Scientist: The target is an immunity protein from Gammaproteobacteria: MIDFKAMIEKERVYDVVSFFAGCTKGIGYPQLDNFFVRYRFNVVSNGELSKVFDEMLRDGVVNFGNKMLVIKGPNWKEPKFVTEKKYGIS

The starting binder is a nanobody: EVQLVESGGGLVQPGGSLTLSCAASGFPISYALMAWYRQAPGKKRELVAFILIYGATNYMDSVKGRFTISRDNAKNSVYLQMNSLRAEDTAVYYCAARDQRRGAESWGQGTLVTVSS

Predicted starting complex, target first:
Amino acid sequence: MIDFKAMIEKERVYDVVSFFAGCTKGIGYPQLDNFFVRYRFNVVSNGELSKVFDEMLRDGVVNFGNKMLVIKGPNWKEPKFVTEKKYGIS
Amino acid sequence: EVQLVESGGGLVQPGGSLTLSCAASGFPISYALMAWYRQAPGKKRELVAFILIYGATNYMDSVKGRFTISRDNAKNSVYLQMNSLRAEDTAVYYCAARDQRRGAESWGQGTLVTVSS
Repeated sequence: MIDFKAMIEKERVYDVVSFFAGCTKGIGYPQLDNFFVRYRFNVVSNGELSKVFDEMLRDGVVNFGNKMLVIKGPNWKEPKFVTEKKYGIS
Repeated sequence: EVQLVESGGGLVQPGGSLTLSCAASGFPISYALMAWYRQAPGKKRELVAFILIYGATNYMDSVKGRFTISRDNAKNSVYLQMNSLRAEDTAVYYCAARDQRRGAESWGQGTLVTVSS
């Protein structure tokens, strides 16, 4: 059981977005946005999420895939907290 | 006070074009993710296209290359240019906004597009 609240509160926006893009199916942008609205609204309201996501798209870290999903881009790297298996990540 | 008003729907023949407009009031769209959804009778509402704050766009697969979403922050409006229309594009089209400063989601009333010979 992944502790999304702890992950989203404690990790960099960039790394959280990378985590979701790296999930088996990826994530729809509305669902990604809703995770931040629920657990860390200030990074949505101050524009940080939008700015970070735009940079990650431009840098090829994430991409849009089929069915309008956010997926790994060619420059995607596994976040350190995923490698360390924090927050109940297997 | 927050309001989205769609316009531009109507009856069009297959292969035709329409431009949908969505005028926003009560908030600046420059801080909003803007999207078009559609709902055909008896079907679930589906996301057609969205445009992010910094201009990145995406489209459902069946409309890619035919539809173009755009925004004009100065006019506080978002548009959907629909080309090469097909019968399966028949639906009520809704403008939606996620105002990131307020965390609020807003919907328009919808505008009907009918593609019929």

How does it sit?

Colleague: All structures and binding effects here are a model's predictions, not measurements. Numbering runs sequentially along each chain, and residues are the binder's unless assigned to the target.

Leu33 in CDR1 rests on target Tyr29, and framework Leu47 on target Met68. In CDR2, Phe50 and Asn58 cover target Phe64 and Met68, Leu52 meets target Tyr29 and Phe53, and Ile53 and Tyr54 lie against the helix bearing target Ser50. CDR3 brings Arg98 and Gln100 to target Asp33.

Scientist: Would you expect Tyr54Gln+Thr57Leu to destabilise the complex?

Colleague: Yes, it is likely much less stable. Tyr54 lies across target Ser50, Lys51 and Asp54, while Thr57 grazes target Phe64. The variant has no reliable pose. Losing the ring may matter, but either mutation could be responsible.

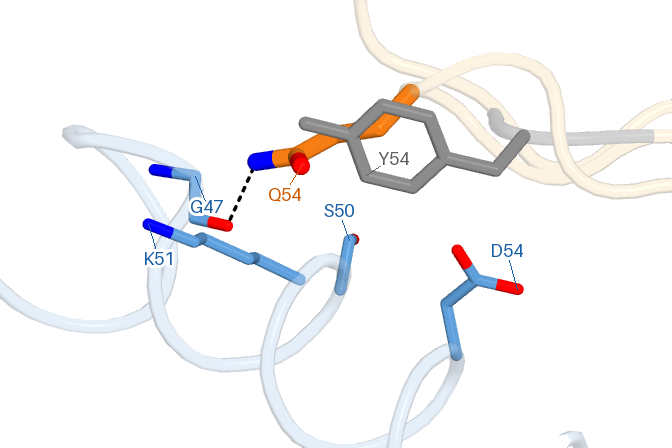
Tyr54Gln beside target Ser50, Lys51 and Asp54, with the old side chain gray, the new one orange and target residues blue. Here and below, any dashes link polar atoms that lie close in one sampled model; the discussion ignores those that don't recur across predictions.

Scientist: What is the net effect of Arg98Leu?

Colleague: A large predicted loss in binding. Arg98 forms a salt bridge with target Asp33 and a hydrogen bond to target Asn34. Leucine can make neither, which may explain why no clear pose emerges.

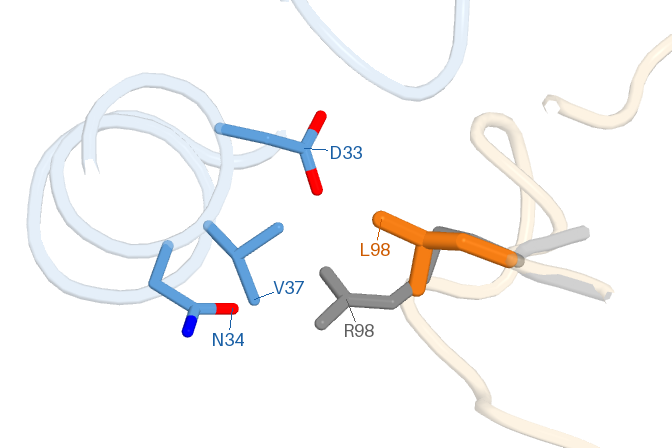
Arg98Leu beside target Asp33, Asn34 and Val37.

Scientist: Does binding survive Thr57Ile+Gln100Thr intact?

Colleague: No, it is predicted to weaken sharply. Gln100 hydrogen-bonds to target Asp33 and Ser50 and touches target Val44. Threonine has less reach, and isoleucine adds bulk near target Phe64, but the variant's uncertain placement leaves the cause open.

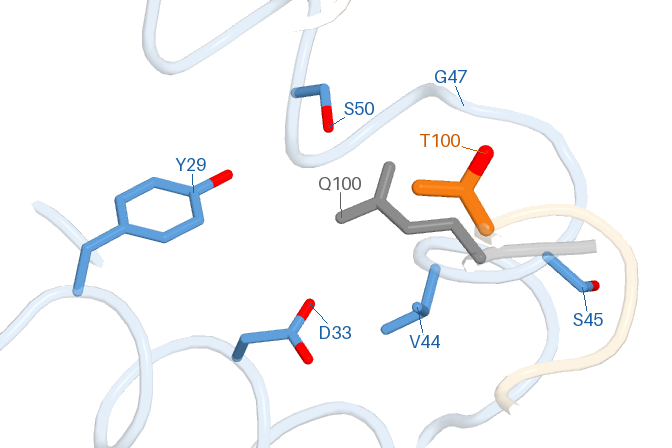
Gln100Thr beside target Asp33, Val44 and Ser50.

Scientist: Is Leu52Met likely to harm binding?

Colleague: Yes, likely very harmful. Leu52 nestles against target Tyr29 and Phe53, whereas methionine gives no dependable pose. Those rings may suit a branched side chain better than a longer, flexible one.

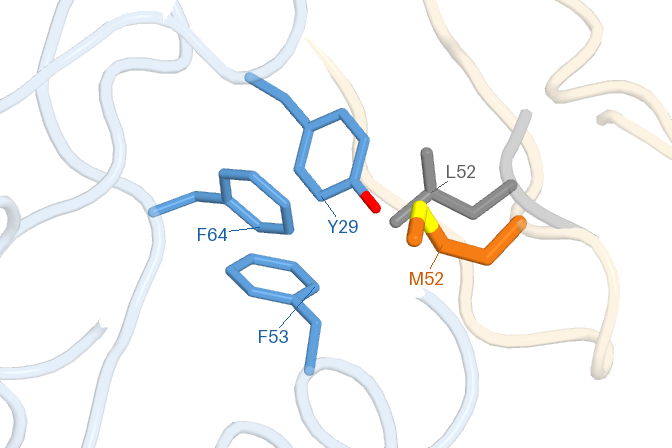
Leu52Met beside target Tyr29, Phe53 and Phe64.

Scientist: Any binding benefit from Phe50Gly+Gly103Glu?

Colleague: None, it's a major predicted liability. It removes the ring covering target Phe64 and Met68 and adds charge where Gly103 skims target Phe41. Either could account for the unsettled pose.

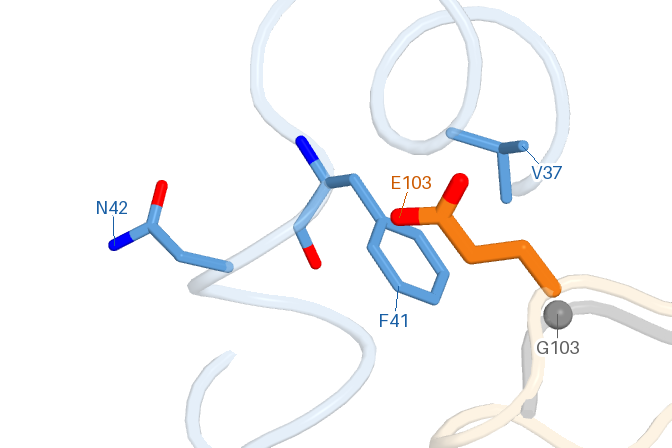
Gly103Glu beside target Val37, Phe41 and Asn42.

Scientist: Is Thr57Met+Asn58Phe an improvement over the running best?

Colleague: No, a big step backward in predicted binding. Both original residues are small and lie by target Phe64. Larger ones might crowd that surface, though the variant cannot be placed with confidence.

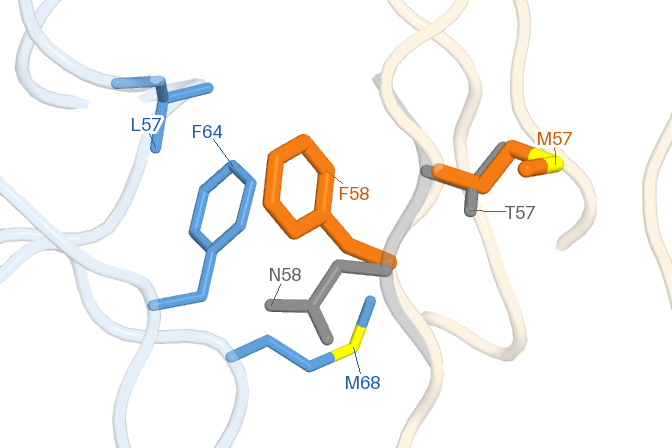
Thr57Met+Asn58Phe beside target Leu57, Phe64 and Met68.

Scientist: Would Tyr54Val destabilise the complex?

Colleague: Yes, the predicted destabilisation is severe, with no trustworthy pose. This time position 54 changes alone. Valine is probably too small to replace the ring spanning target Ser50, Lys51 and Asp54.

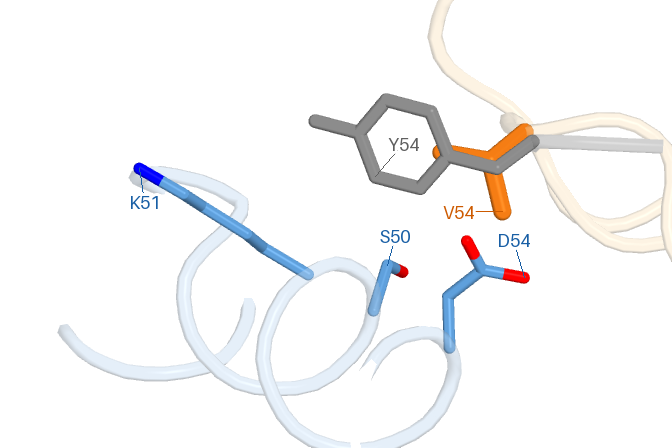
Tyr54Val beside target Ser50, Lys51 and Asp54.

Scientist: What is the net effect of Ile53Thr+Arg98Thr?

Colleague: A heavy loss in computed binding. Ile53 leans on target Ser50, and threonine cannot reproduce Arg98's salt bridge to target Asp33. The pose becomes uncertain, as with Arg98Leu, although Ile53Thr may contribute.

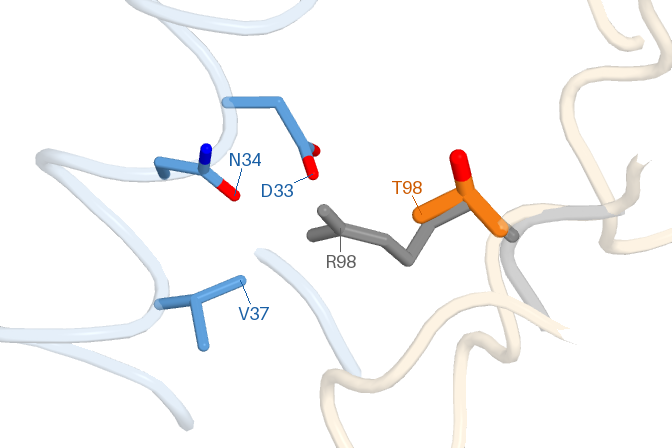
Arg98Thr beside target Asp33, Asn34 and Val37.

Scientist: Does binding come through Asn58Val+Arg102Met intact?

Colleague: No, it is expected to weaken greatly. Asn58 rests on target Phe64 and Met68, while Arg102 only brushes target Phe41. No convincing pose results, and the two effects cannot be separated. The start remains the running best.

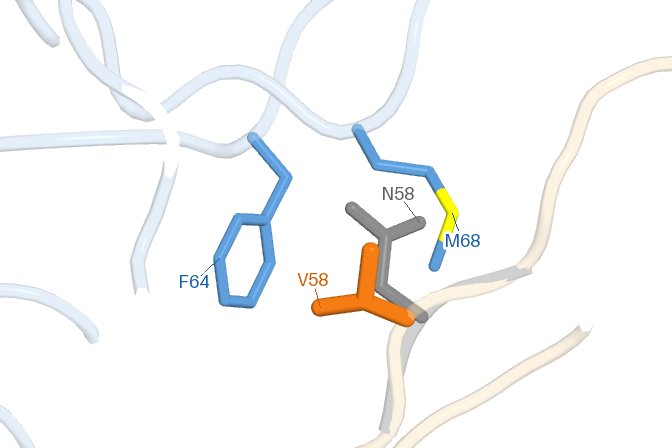
Asn58Val beside target Phe64 and Met68.

Scientist: Is Leu33Tyr+Gln100Arg likely to be harmful?

Colleague: No, it is predicted to be highly beneficial and becomes the running best. Tyr33 keeps the contact with target Tyr29 and also reaches target Met68. Arg100 stays against target Val44 and forms a salt bridge with target Asp33, while Arg98 loses its bonds to target Asp33 and Asn34. Asn58 leaves target Met68 and gains a hydrogen bond to the backbone of target Gly65. This pair alone cannot show which mutation helps.

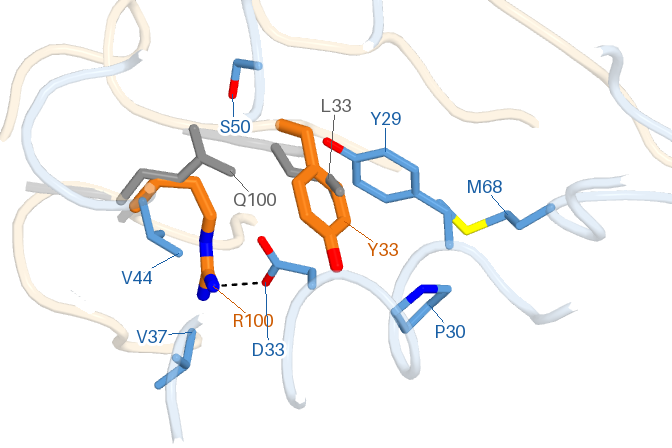
Leu33Tyr+Gln100Arg beside target Tyr29, Asp33, Val44 and Met68.

Scientist: Any benefit from Arg100Thr on that background?

Colleague: No real benefit or harm is predicted, so Arg100 stays. Threonine only skims the target, but Arg98 regains the salt bridge to target Asp33, which may compensate for the one lost.

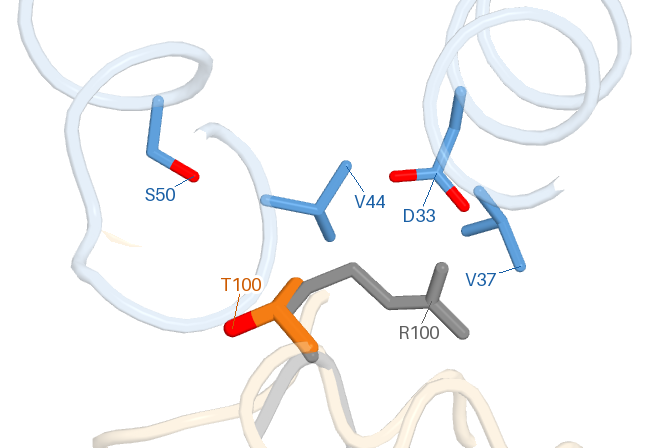
Arg100Thr beside target Asp33, Val44 and Ser50.

Scientist: Does Asn58Phe+Arg100Phe improve on the running best?

Colleague: No, predicted binding falls a long way. Phenylalanine can replace neither Asn58's hydrogen bonds to the backbone of target Gly65 and Lys67 nor Arg100's salt bridge. Either loss might explain the lack of a firm pose.

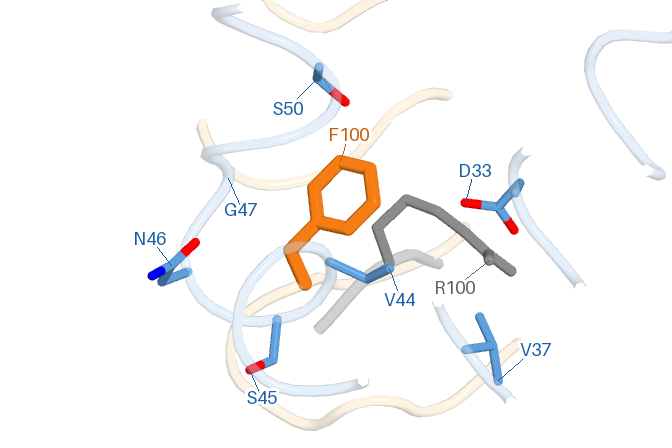
Arg100Phe beside target Asp33, Val44 and Ser50.

Scientist: Would you expect Tyr31Gly+Asn58Gly to destabilise the complex?

Colleague: Yes, likely by a lot. Gly58 gives up those backbone bonds and the packing against target Phe64, scarcely reaching target Met68, and the binder shifts. Position 31 has no consistent target contact before or after, though glycine there could loosen CDR1.

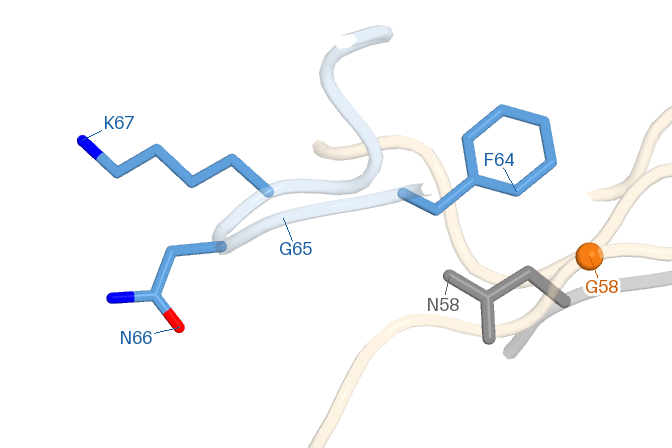
Asn58Gly beside target Phe64, Gly65 and Lys67.

Scientist: What does Arg102Phe do on balance?

Colleague: It brings a large predicted loss. A glancing contact with target Phe41 disappears, and Leu52 loses a contact with target Phe64. Such small changes don't explain the size of the drop.

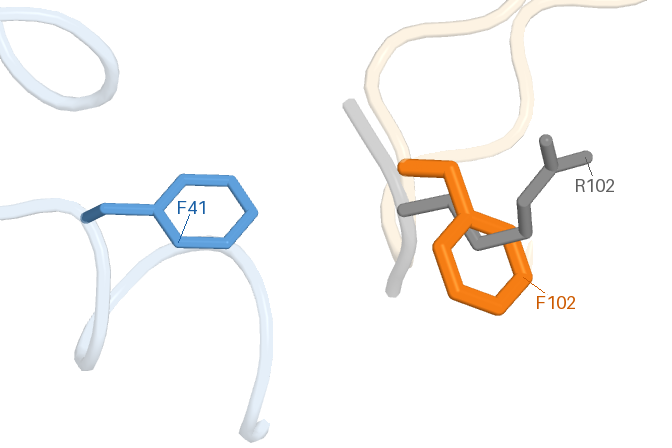
Arg102Phe beside target Phe41.

Scientist: Does binding survive Arg101Gly intact?

Colleague: No, modelled binding is far weaker. Arg101 merely grazes target Phe41 and Ser45, and glycine makes no lasting contact. Yet the pose moves, taking Tyr54 off target Lys51 and Asp54, and Leu47 off target Met68. Arginine may help hold CDR3 in shape.

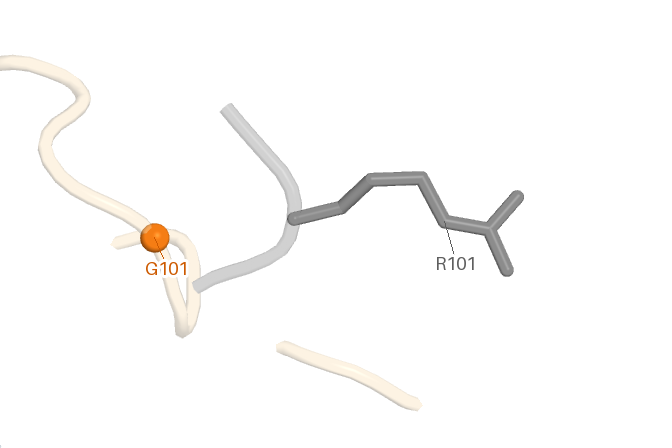
Arg101Gly, with no target residue close enough to be drawn.

Scientist: Is Arg100Gln likely to harm binding?

Colleague: No, it is likely beneficial, and it is carried forward. Gln100 hydrogen-bonds to target Asp33 and keeps the contact with target Val44. Arg98 recovers its salt bridge, and Tyr33 trades target Met68 for target Asp33. This running best differs from the start only by Leu33Tyr, so the tyrosine accounts for the earlier gain.

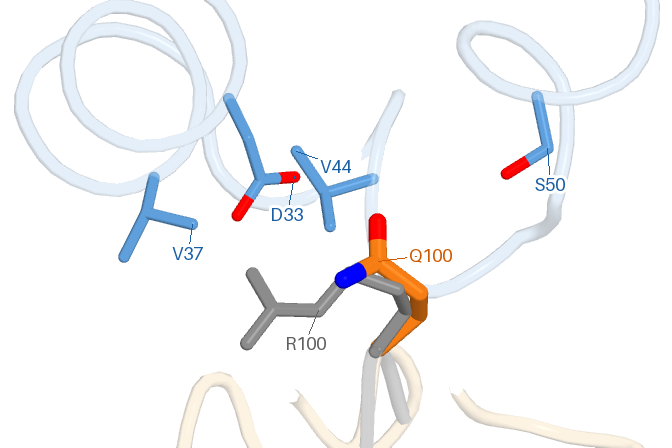
Arg100Gln beside target Asp33, Val44 and Ser50.

Scientist: Any binding benefit from Gly103Pro?

Colleague: Yes, a predicted benefit, making this the running best. Where glycine hardly reaches target Val37 and Phe41, proline sits against the Phe41 ring and may also stiffen the loop. Gln100's hydrogen bond moves from target Asp33 to target Ser50.

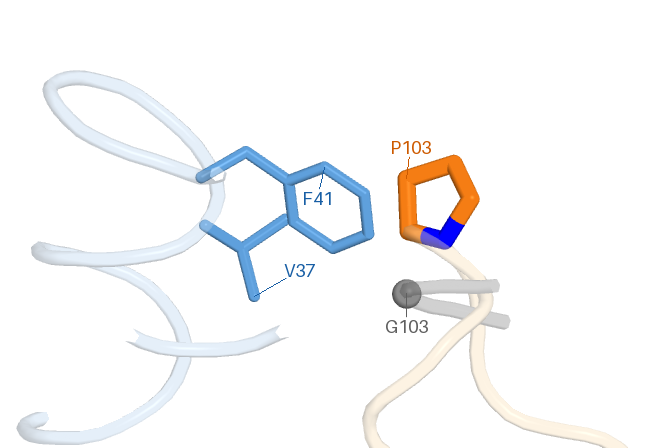
Gly103Pro beside target Val37 and Phe41.

Scientist: Is Pro103Leu an improvement over the running best?

Colleague: No, it's a large predicted step backward. Leucine contacts both target Val37 and Phe41, and Arg98 gains a hydrogen bond to target Asn34, but Gln100 loses its bond to target Ser50. Proline's compact, constrained shape may matter more than extra hydrophobic contact.

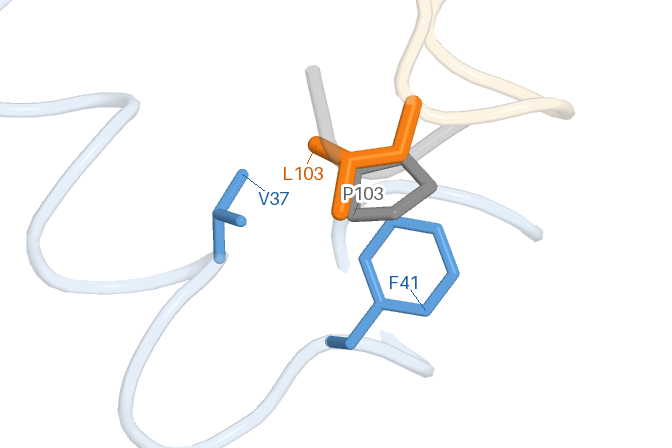
Pro103Leu beside target Val37 and Phe41.

Scientist: Would Asn58Arg destabilise the complex?

Colleague: Yes, the complex is expected to be far less stable. Arginine still lies on target Phe64 and Met68, but Phe50 loses contact with target Tyr29, and Met60 with target Met68. The long, charged side chain may disturb its neighbours' fit.

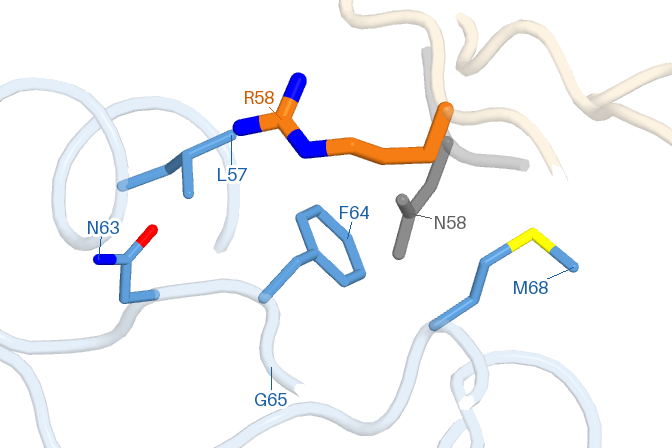
Asn58Arg beside target Phe64, Gly65 and Met68.

Scientist: Which design is best overall?

Colleague: The start with Leu33Tyr+Gly103Pro. It is predicted to bind far better than the start, with a confidently modelled interface: EVQLVESGGGLVQPGGSLTLSCAASGFPISYAYMAWYRQAPGKKRELVAFILIYGATNYMDSVKGRFTISRDNAKNSVYLQMNSLRAEDTAVYYCAARDQRRPAESWGQGTLVTVSS

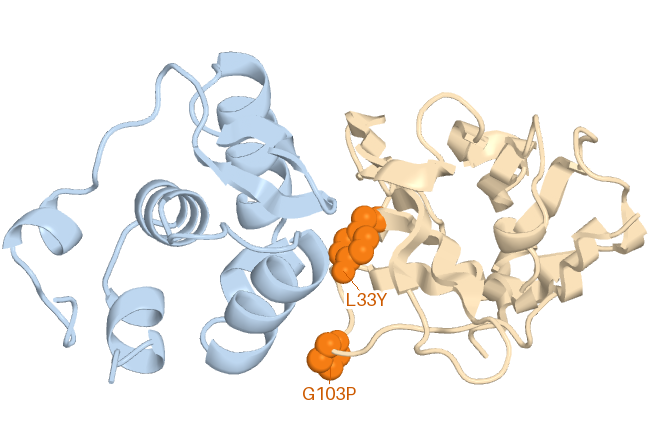
The whole final complex, with the target pale blue, the binder pale orange and the Leu33Tyr+Gly103Pro side chains as orange spheres.

Scientist: What does this target want from a binder?

Colleague: The predictions favour aromatic and hydrophobic cover over target Tyr29, Phe53, Phe64 and Met68, supplied by Tyr33, Phe50 and Leu52 with framework Leu47 and Met60. They also favour Tyr54's broad ring along the target helix, a small amide at 58, and proline at 103 against target Phe41. Target Asp33 appears to want a positive partner, best provided by Arg98 with neutral Gln100 nearby.

They disfavour shrinking Tyr54, swapping Leu52 for methionine, removing Arg98's charge, or placing arginine at 58 or leucine at 103. Larger hydrophobic residues at 57 appear only in losing pairs, so their own effect is unresolved. The predictions also favour keeping Arg101 and Arg102, even though both hardly touch the target.